Scientist: The starting design is a nanobody against a YfcL family protein from Pistricoccus aurantiacus, with each chain numbered sequentially.

Target: MSHPQRCEPIIRHVKISFQDTGDHDTMTDPLADRAAAIHEALRHMENHADEDQLFALGYLIPQVPLVMEMAEYEPENVEPEDFDALFAEWLEGTFAEDAMSPQDRGQILMLWLEACQLADAA

Nanobody: QVQLVESGGGVVQTGDSLMLSCTVSGHTPSIKVMGWFRQTPRKQREFVAAIYSGTGRTIYGNSVKGRFTVSRDNAKNMVYLRMNSLKPEDTAVYFCAVAKKLTLLPEKEELYDYWGQGTQVTVSS

Backbone model:
Amino acid sequence: MSHPQRCEPIIRHVKISFQDTGDHDTMTDPLADRAAAIHEALRHMENHADEDQLFALGYLIPQVPLVMEMAEYEPENVEPEDFDALFAEWLEGTFAEDAMSPQDRGQILMLWLEACQLADAA
Amino acid sequence: QVQLVESGGGVVQTGDSLMLSCTVSGHTPSIKVMGWFRQTPRKQREFVAAIYSGTGRTIYGNSVKGRFTVSRDNAKNMVYLRMNSLKPEDTAVYFCAVAKKLTLLPEKEELYDYWGQGTQVTVSS
Repeated sequence: MSHPQRCEPIIRHVKISFQDTGDHDTMTDPLADRAAAIHEALRHMENHADEDQLFALGYLIPQVPLVMEMAEYEPENVEPEDFDALFAEWLEGTFAEDAMSPQDRGQILMLWLEACQLADAA
Repeated sequence: QVQLVESGGGVVQTGDSLMLSCTVSGHTPSIKVMGWFRQTPRKQREFVAAIYSGTGRTIYGNSVKGRFTVSRDNAKNMVYLRMNSLKPEDTAVYFCAVAKKLTLLPEKEELYDYWGQGTQVTVSS
């Protein structure tokens, strides 16, 4: 008889680390942290891109900060994965507004997914 | 300017189905979320359902999940609410609303930019 191993939650007794700086006014924002990680992944991909990928990466990169400026959320009620869902909603709307060709949509979405995977590894 | 008009309301019996429609007209360069809310005279406005215009992802209020279905037709700028297995507690004025900004909080009415005037649904026992 096999017993499936349950993933038990780790109870942390140590308070979340604080930064002891003279002028600290930063709040934790998992959405912004995820956005920054994906933005960095996209820029890394751009540095290593084939010439035929440059349009799609140039399309994606500037939209990350734009989505963060346009999004309505409460930082205490979100998870990092919520950014991925929000950006997907943004991309689908933008594709329609720009009358994006199916080929360009496909390439952009594939590079987007790659960026998300790179950000997961970081 | 954006105008929203609900239709399809009426009087039905417990267990019946009804479909509401909302037509969105005017200059709407980008609608991100389309939602349904309902109001009774003695209760605050309640979130019913929302649909994202991009992916078509849907979110439902707990009291209607499994019974109501929201859908949309982006080409016609329409959103629909199919209500099955209606109960007397579903009696309310139903409003459609749209938001121009993306939100992870589609249940919060203050995030919606434009509202219809509402359509009455009455479910008799």

How does it sit?

Colleague: Every structure and binding outcome here is predicted, not measured. In the nanobody's CDR3, L102 rests against target L86, E89 and W90, while L104 meets L31, Y73, D82 and L86. Along a target loop, T103 and L104 hydrogen-bond to the E72 backbone, L105 covers Y73 and E74, and K101 and K108 form salt bridges with E72 and E74, respectively. From CDR2, Y52 and T55 touch the target's helical E89, with T55 also hydrogen-bonding to it.

Scientist: What do K32R and M34A do to the nanobody?

Colleague: Predicted binding is about the same, so the start remains the current lead. In CDR1, K32 only grazes target E97, whereas arginine forms a salt bridge with it and touches G93. Position 34 makes no lasting contact either way. The pose shifts, bringing binder R57 near target R12, and that repulsion may offset the new bridge.

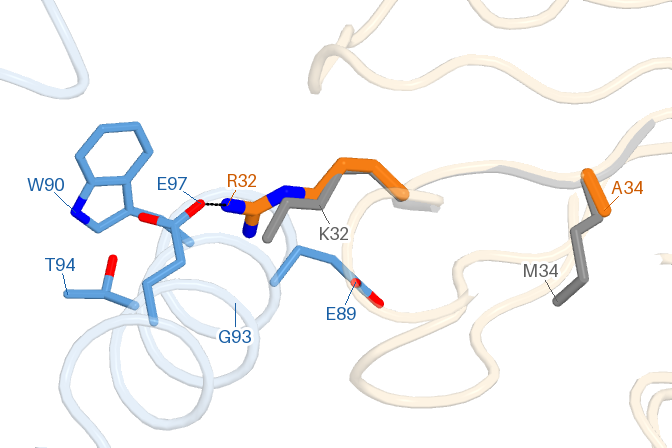
K32R and M34A near target W90, G93 and E97, with the old binder overlaid, old side chains gray, new ones orange and target residues blue. Dashes in these pictures mark polar contacts in a single prediction; the text follows the consensus of the predictions, so the two can differ.

Scientist: And K101R?

Colleague: No real change is predicted. Arginine keeps the charge that pairs with target E72, but the pose is too uncertain to say whether the bridge survives.

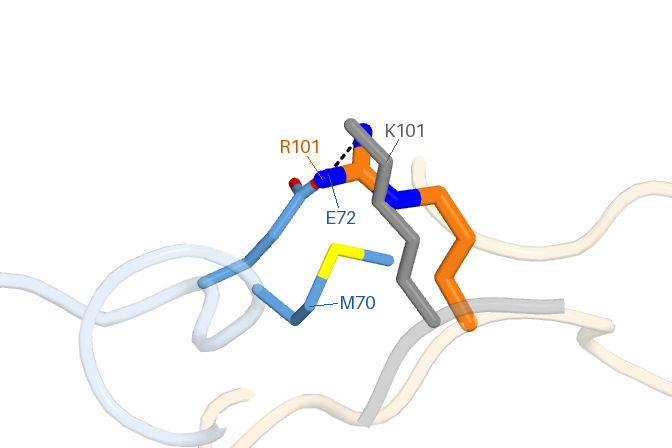
K101R beside target M70 and E72.

Scientist: What about P29K, Y52W and L102K?

Colleague: This variant is predicted to bind more weakly and has no reliable pose. P29 has no steady contact to lose, but Y52W puts a larger ring by target E89, and L102K brings charge to the greasy L86 and W90. Either could be costly.

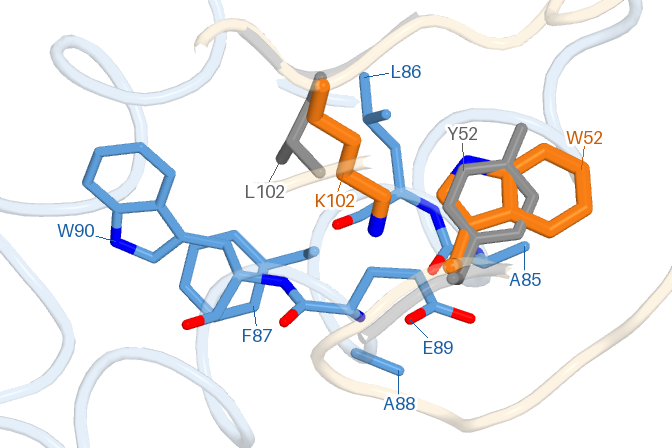
L102K and Y52W, overlaid on the earlier pose, near target L86, E89 and W90.

Scientist: How does L104I fare?

Colleague: It is predicted to bind more weakly, with its placement unresolved. Leucine fits among target L31, Y73 and L86 while its backbone bonds to E72. Isoleucine branches closer to the backbone, which may disturb both.

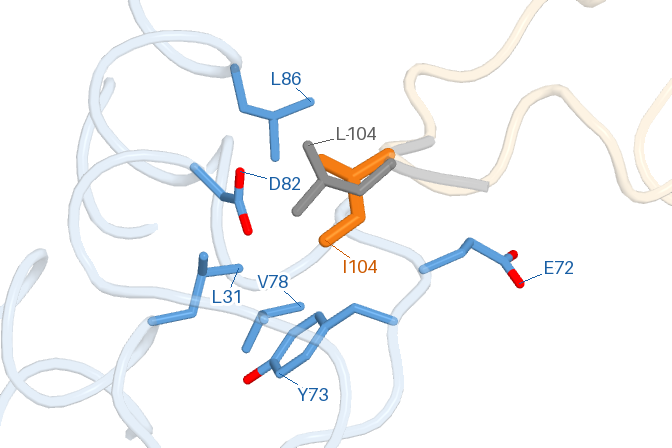
L104I among target L31, E72, Y73 and L86.

Scientist: G54S with L105M?

Colleague: Predicted binding holds about level. G54 in CDR2 just brushes target E89 and E92, and L105 lies against Y73 and E74. Serine is small and methionine stays hydrophobic, so both may be tolerated, though the pose is doubtful.

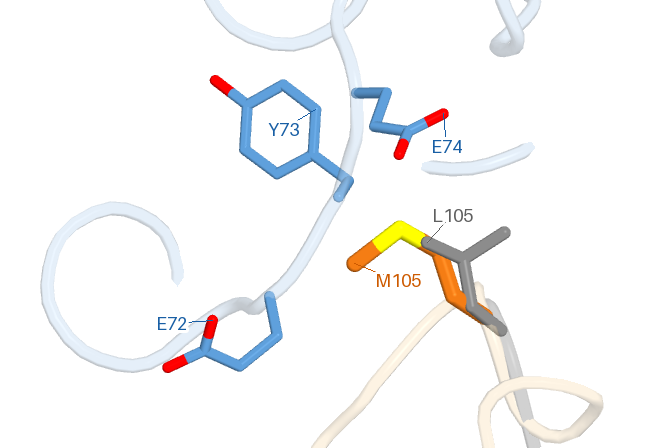
L105M beside target E72, Y73 and E74.

Scientist: Suppose we combine P29D, K32N and K108V.

Colleague: The combination is predicted to bind more weakly. Valine cannot keep K108's bridge to target E74, and the CDR1 edits make the binder more negative still against an acidic surface. That is a plausible cause, but no dependable pose supports it.

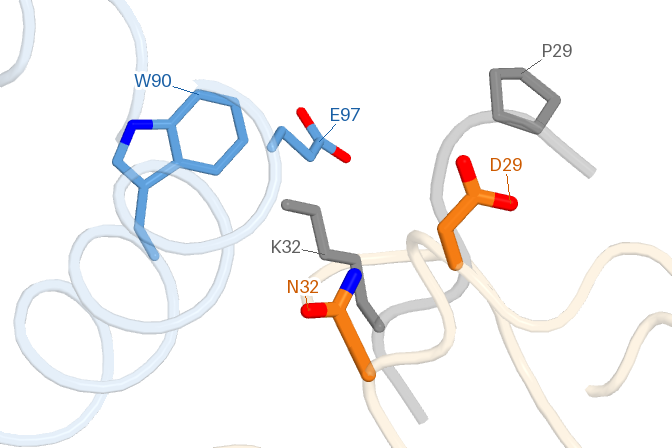
K32N and P29D near target W90 and E97.

Scientist: What happens with K32R and L105M?

Colleague: The pair is predicted to bind more tightly and becomes the current lead. R32 now lies against target W90, where its flat charged group suits an aromatic ring. Flexible M105 reaches E72 as well as Y73 and E74. Either could contribute. In this lead, the G54 backbone also hydrogen-bonds to target E89.

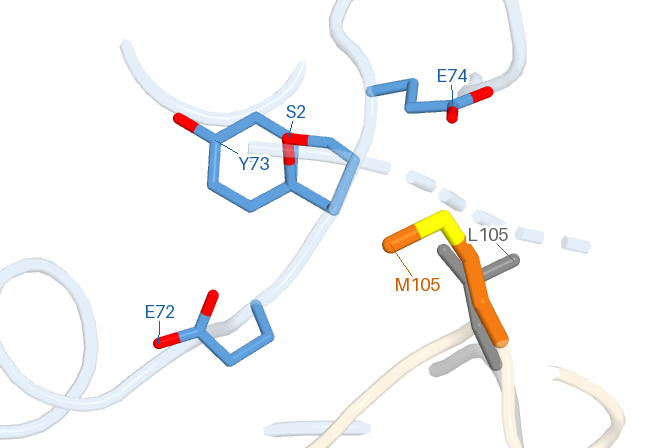
L105M alongside target E72, Y73 and E74.

Scientist: From there, R32G, G54Y and M105F?

Colleague: That variant is predicted to bind far more weakly, without a credible pose. Glycine gives up the arginine's contact with target W90, while rigid rings replace a glycine beside E89 and a pliable methionine. Lost contact and crowding may both matter.

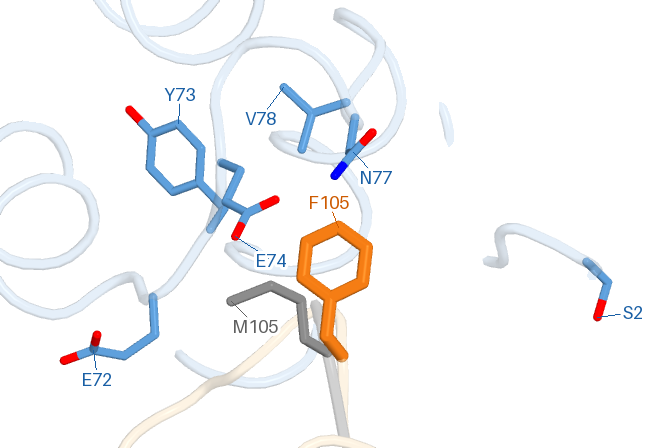
M105F near target E72, Y73 and E74.

Scientist: How about T55K and L102M?

Colleague: Together they are predicted to bind more weakly. Lysine might seem suited to target E89, but it sacrifices T55's short hydrogen-bonding side chain, and methionine may fit L86 and W90 less snugly than leucine. The new contacts are unclear.

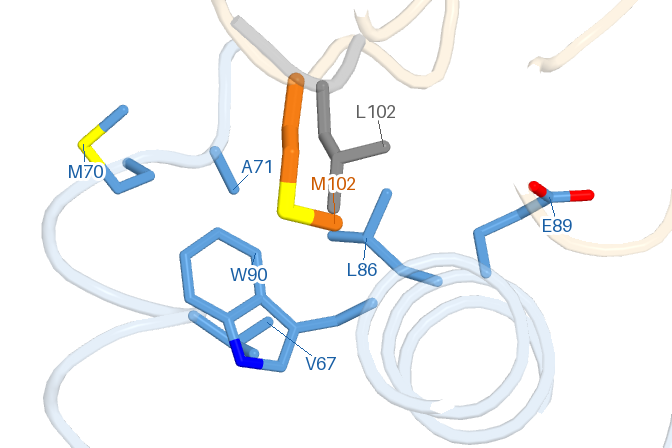
L102M, overlaid on the earlier pose, near target L86, E89 and W90.

Scientist: And G54I with T55L?

Colleague: The prediction is that they bind much more weakly. Both original residues hydrogen-bond to target E89. The replacements add greasy bulk beside that acid and remove the threonine hydroxyl, a likely mismatch, though no firm pose emerges.

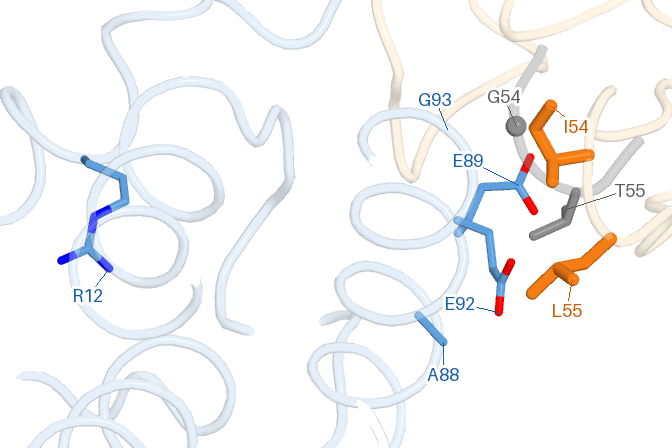
T55L and G54I near target A88, E89 and E92.

Scientist: What comes of S30G, G54L and T103D?

Colleague: Again the variant is predicted to bind far more weakly, and its placement is uncertain. S30 in CDR1 loses the hydroxyl available to bond with target E97, leucine may crowd E89, and aspartate puts negative charge where T103 bonds to acidic E72. This variant cannot separate those effects.

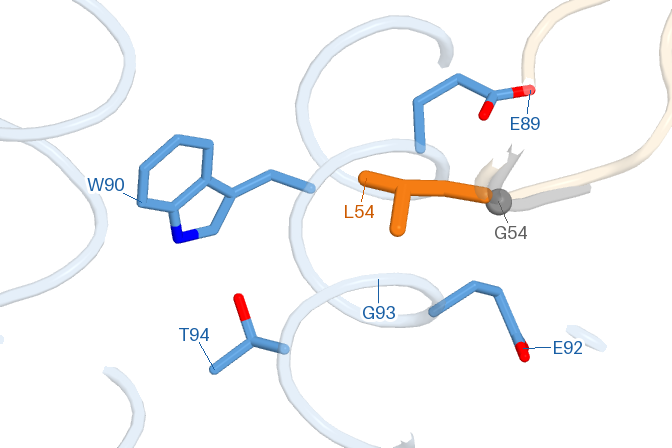
G54L, overlaid on the earlier pose, near target E89, E92 and G93.

Scientist: L102H and L111V?

Colleague: These are predicted to bind more weakly, with no trustworthy pose. Binder L111 has no regular target contact, so suspicion falls on the polar histidine replacing leucine against target L86 and W90.

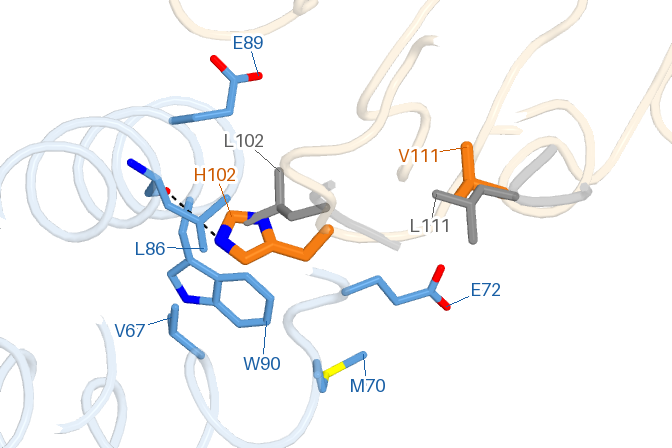
L102H and L111V, with target L86, E89 and W90.

Scientist: What does S30G do alone?

Colleague: It is predicted to bind far more tightly, making it the current lead. The hydrogen bond to target E97 now comes from glycine's backbone. Binder L102 gains contact with target V67, although K101 loses its bridge to E72. Glycine's freedom may let the nanobody settle better. The earlier loss involving S30G therefore probably came from G54L, T103D or both.

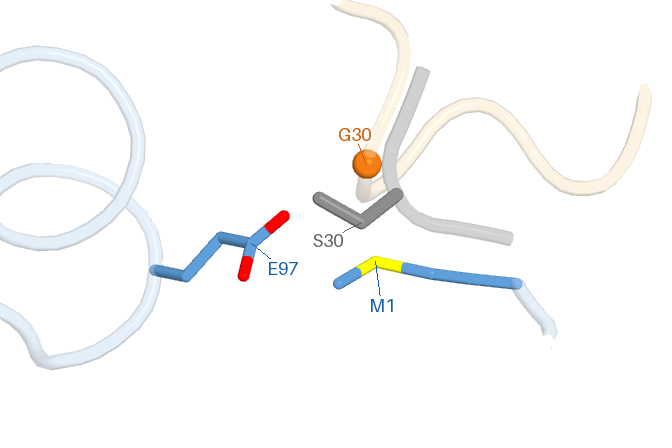
S30G near target M1 and E97.

Scientist: And going back with M105L?

Colleague: The reversal is predicted to bind more weakly. Leucine touches the same target residues, E72, Y73 and E74, but binder K101 loses its contact with E72. Methionine may help indirectly here, by positioning CDR3.

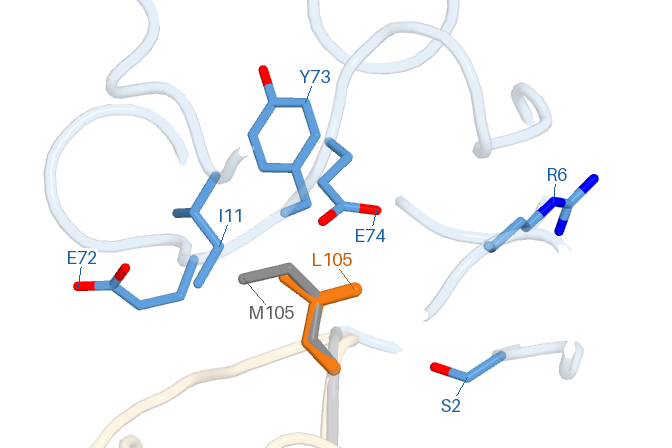
M105L, with the old binder overlaid, beside target E72, Y73 and E74.

Scientist: What about K101R, M105L and K108R together?

Colleague: This variant is predicted to bind more tightly and takes over as the current lead. R101 restores the bridge to target E72, touches C7 and hydrogen-bonds to its backbone. R108 keeps the E74 bridge, while L105 touches Y73 and E74 but not E72. Since M105L alone is unfavorable, the arginines probably supply the gain, although K101R made no difference in the starting design.

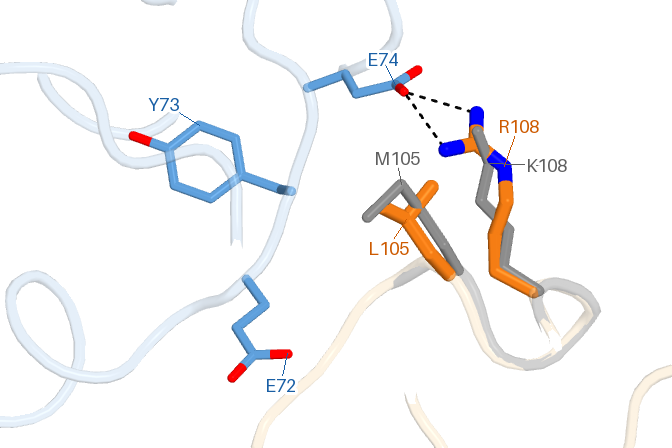
M105L and K108R, with the old binder overlaid, beside target E72, Y73 and E74.

Scientist: Which design is best overall?

Colleague: That last one, carrying S30G, K32R, K101R and K108R. It is predicted to bind far more tightly than the start, with moderate confidence in its interface.

Final nanobody: QVQLVESGGGVVQTGDSLMLSCTVSGHTPGIRVMGWFRQTPRKQREFVAAIYSGTGRTIYGNSVKGRFTVSRDNAKNMVYLRMNSLKPEDTAVYFCAVAKRLTLLPEREELYDYWGQGTQVTVSS

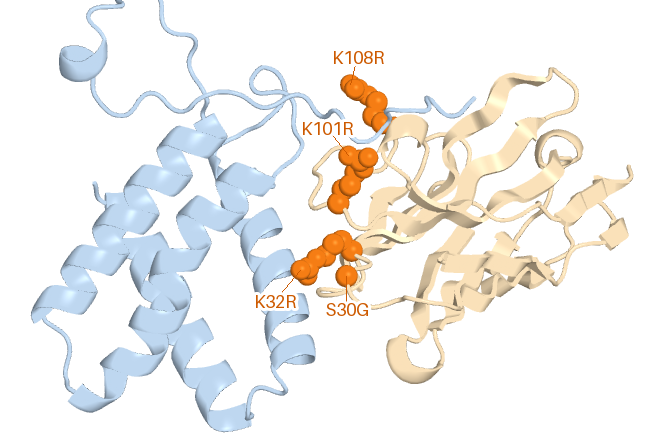
The final complex, with the target pale blue, the binder pale orange and side chains that differ from the start as orange spheres.

Scientist: So what does this target want from a binder?

Colleague: The predictions favor a hydrophobic CDR3 center flanked by positive charge. Leucines at 102 and 104 cover the target's greasy patch around L86, and T103 hydrogen-bonds to the E72 backbone. Arginines at 101 and 108 pair with target E72 and E74, and between them 105 takes methionine or leucine, depending on its neighbors. In CDR1, the predictions favor glycine at 30 and arginine at 32, against target W90. In CDR2, they favor Y52, a small residue at 54 and T55 around target E89.

Avoid isoleucine at 104. With less certainty, because those edits come in groups, also avoid bulk at 54, replacing T55 or L102, and added negative charge facing this acidic surface.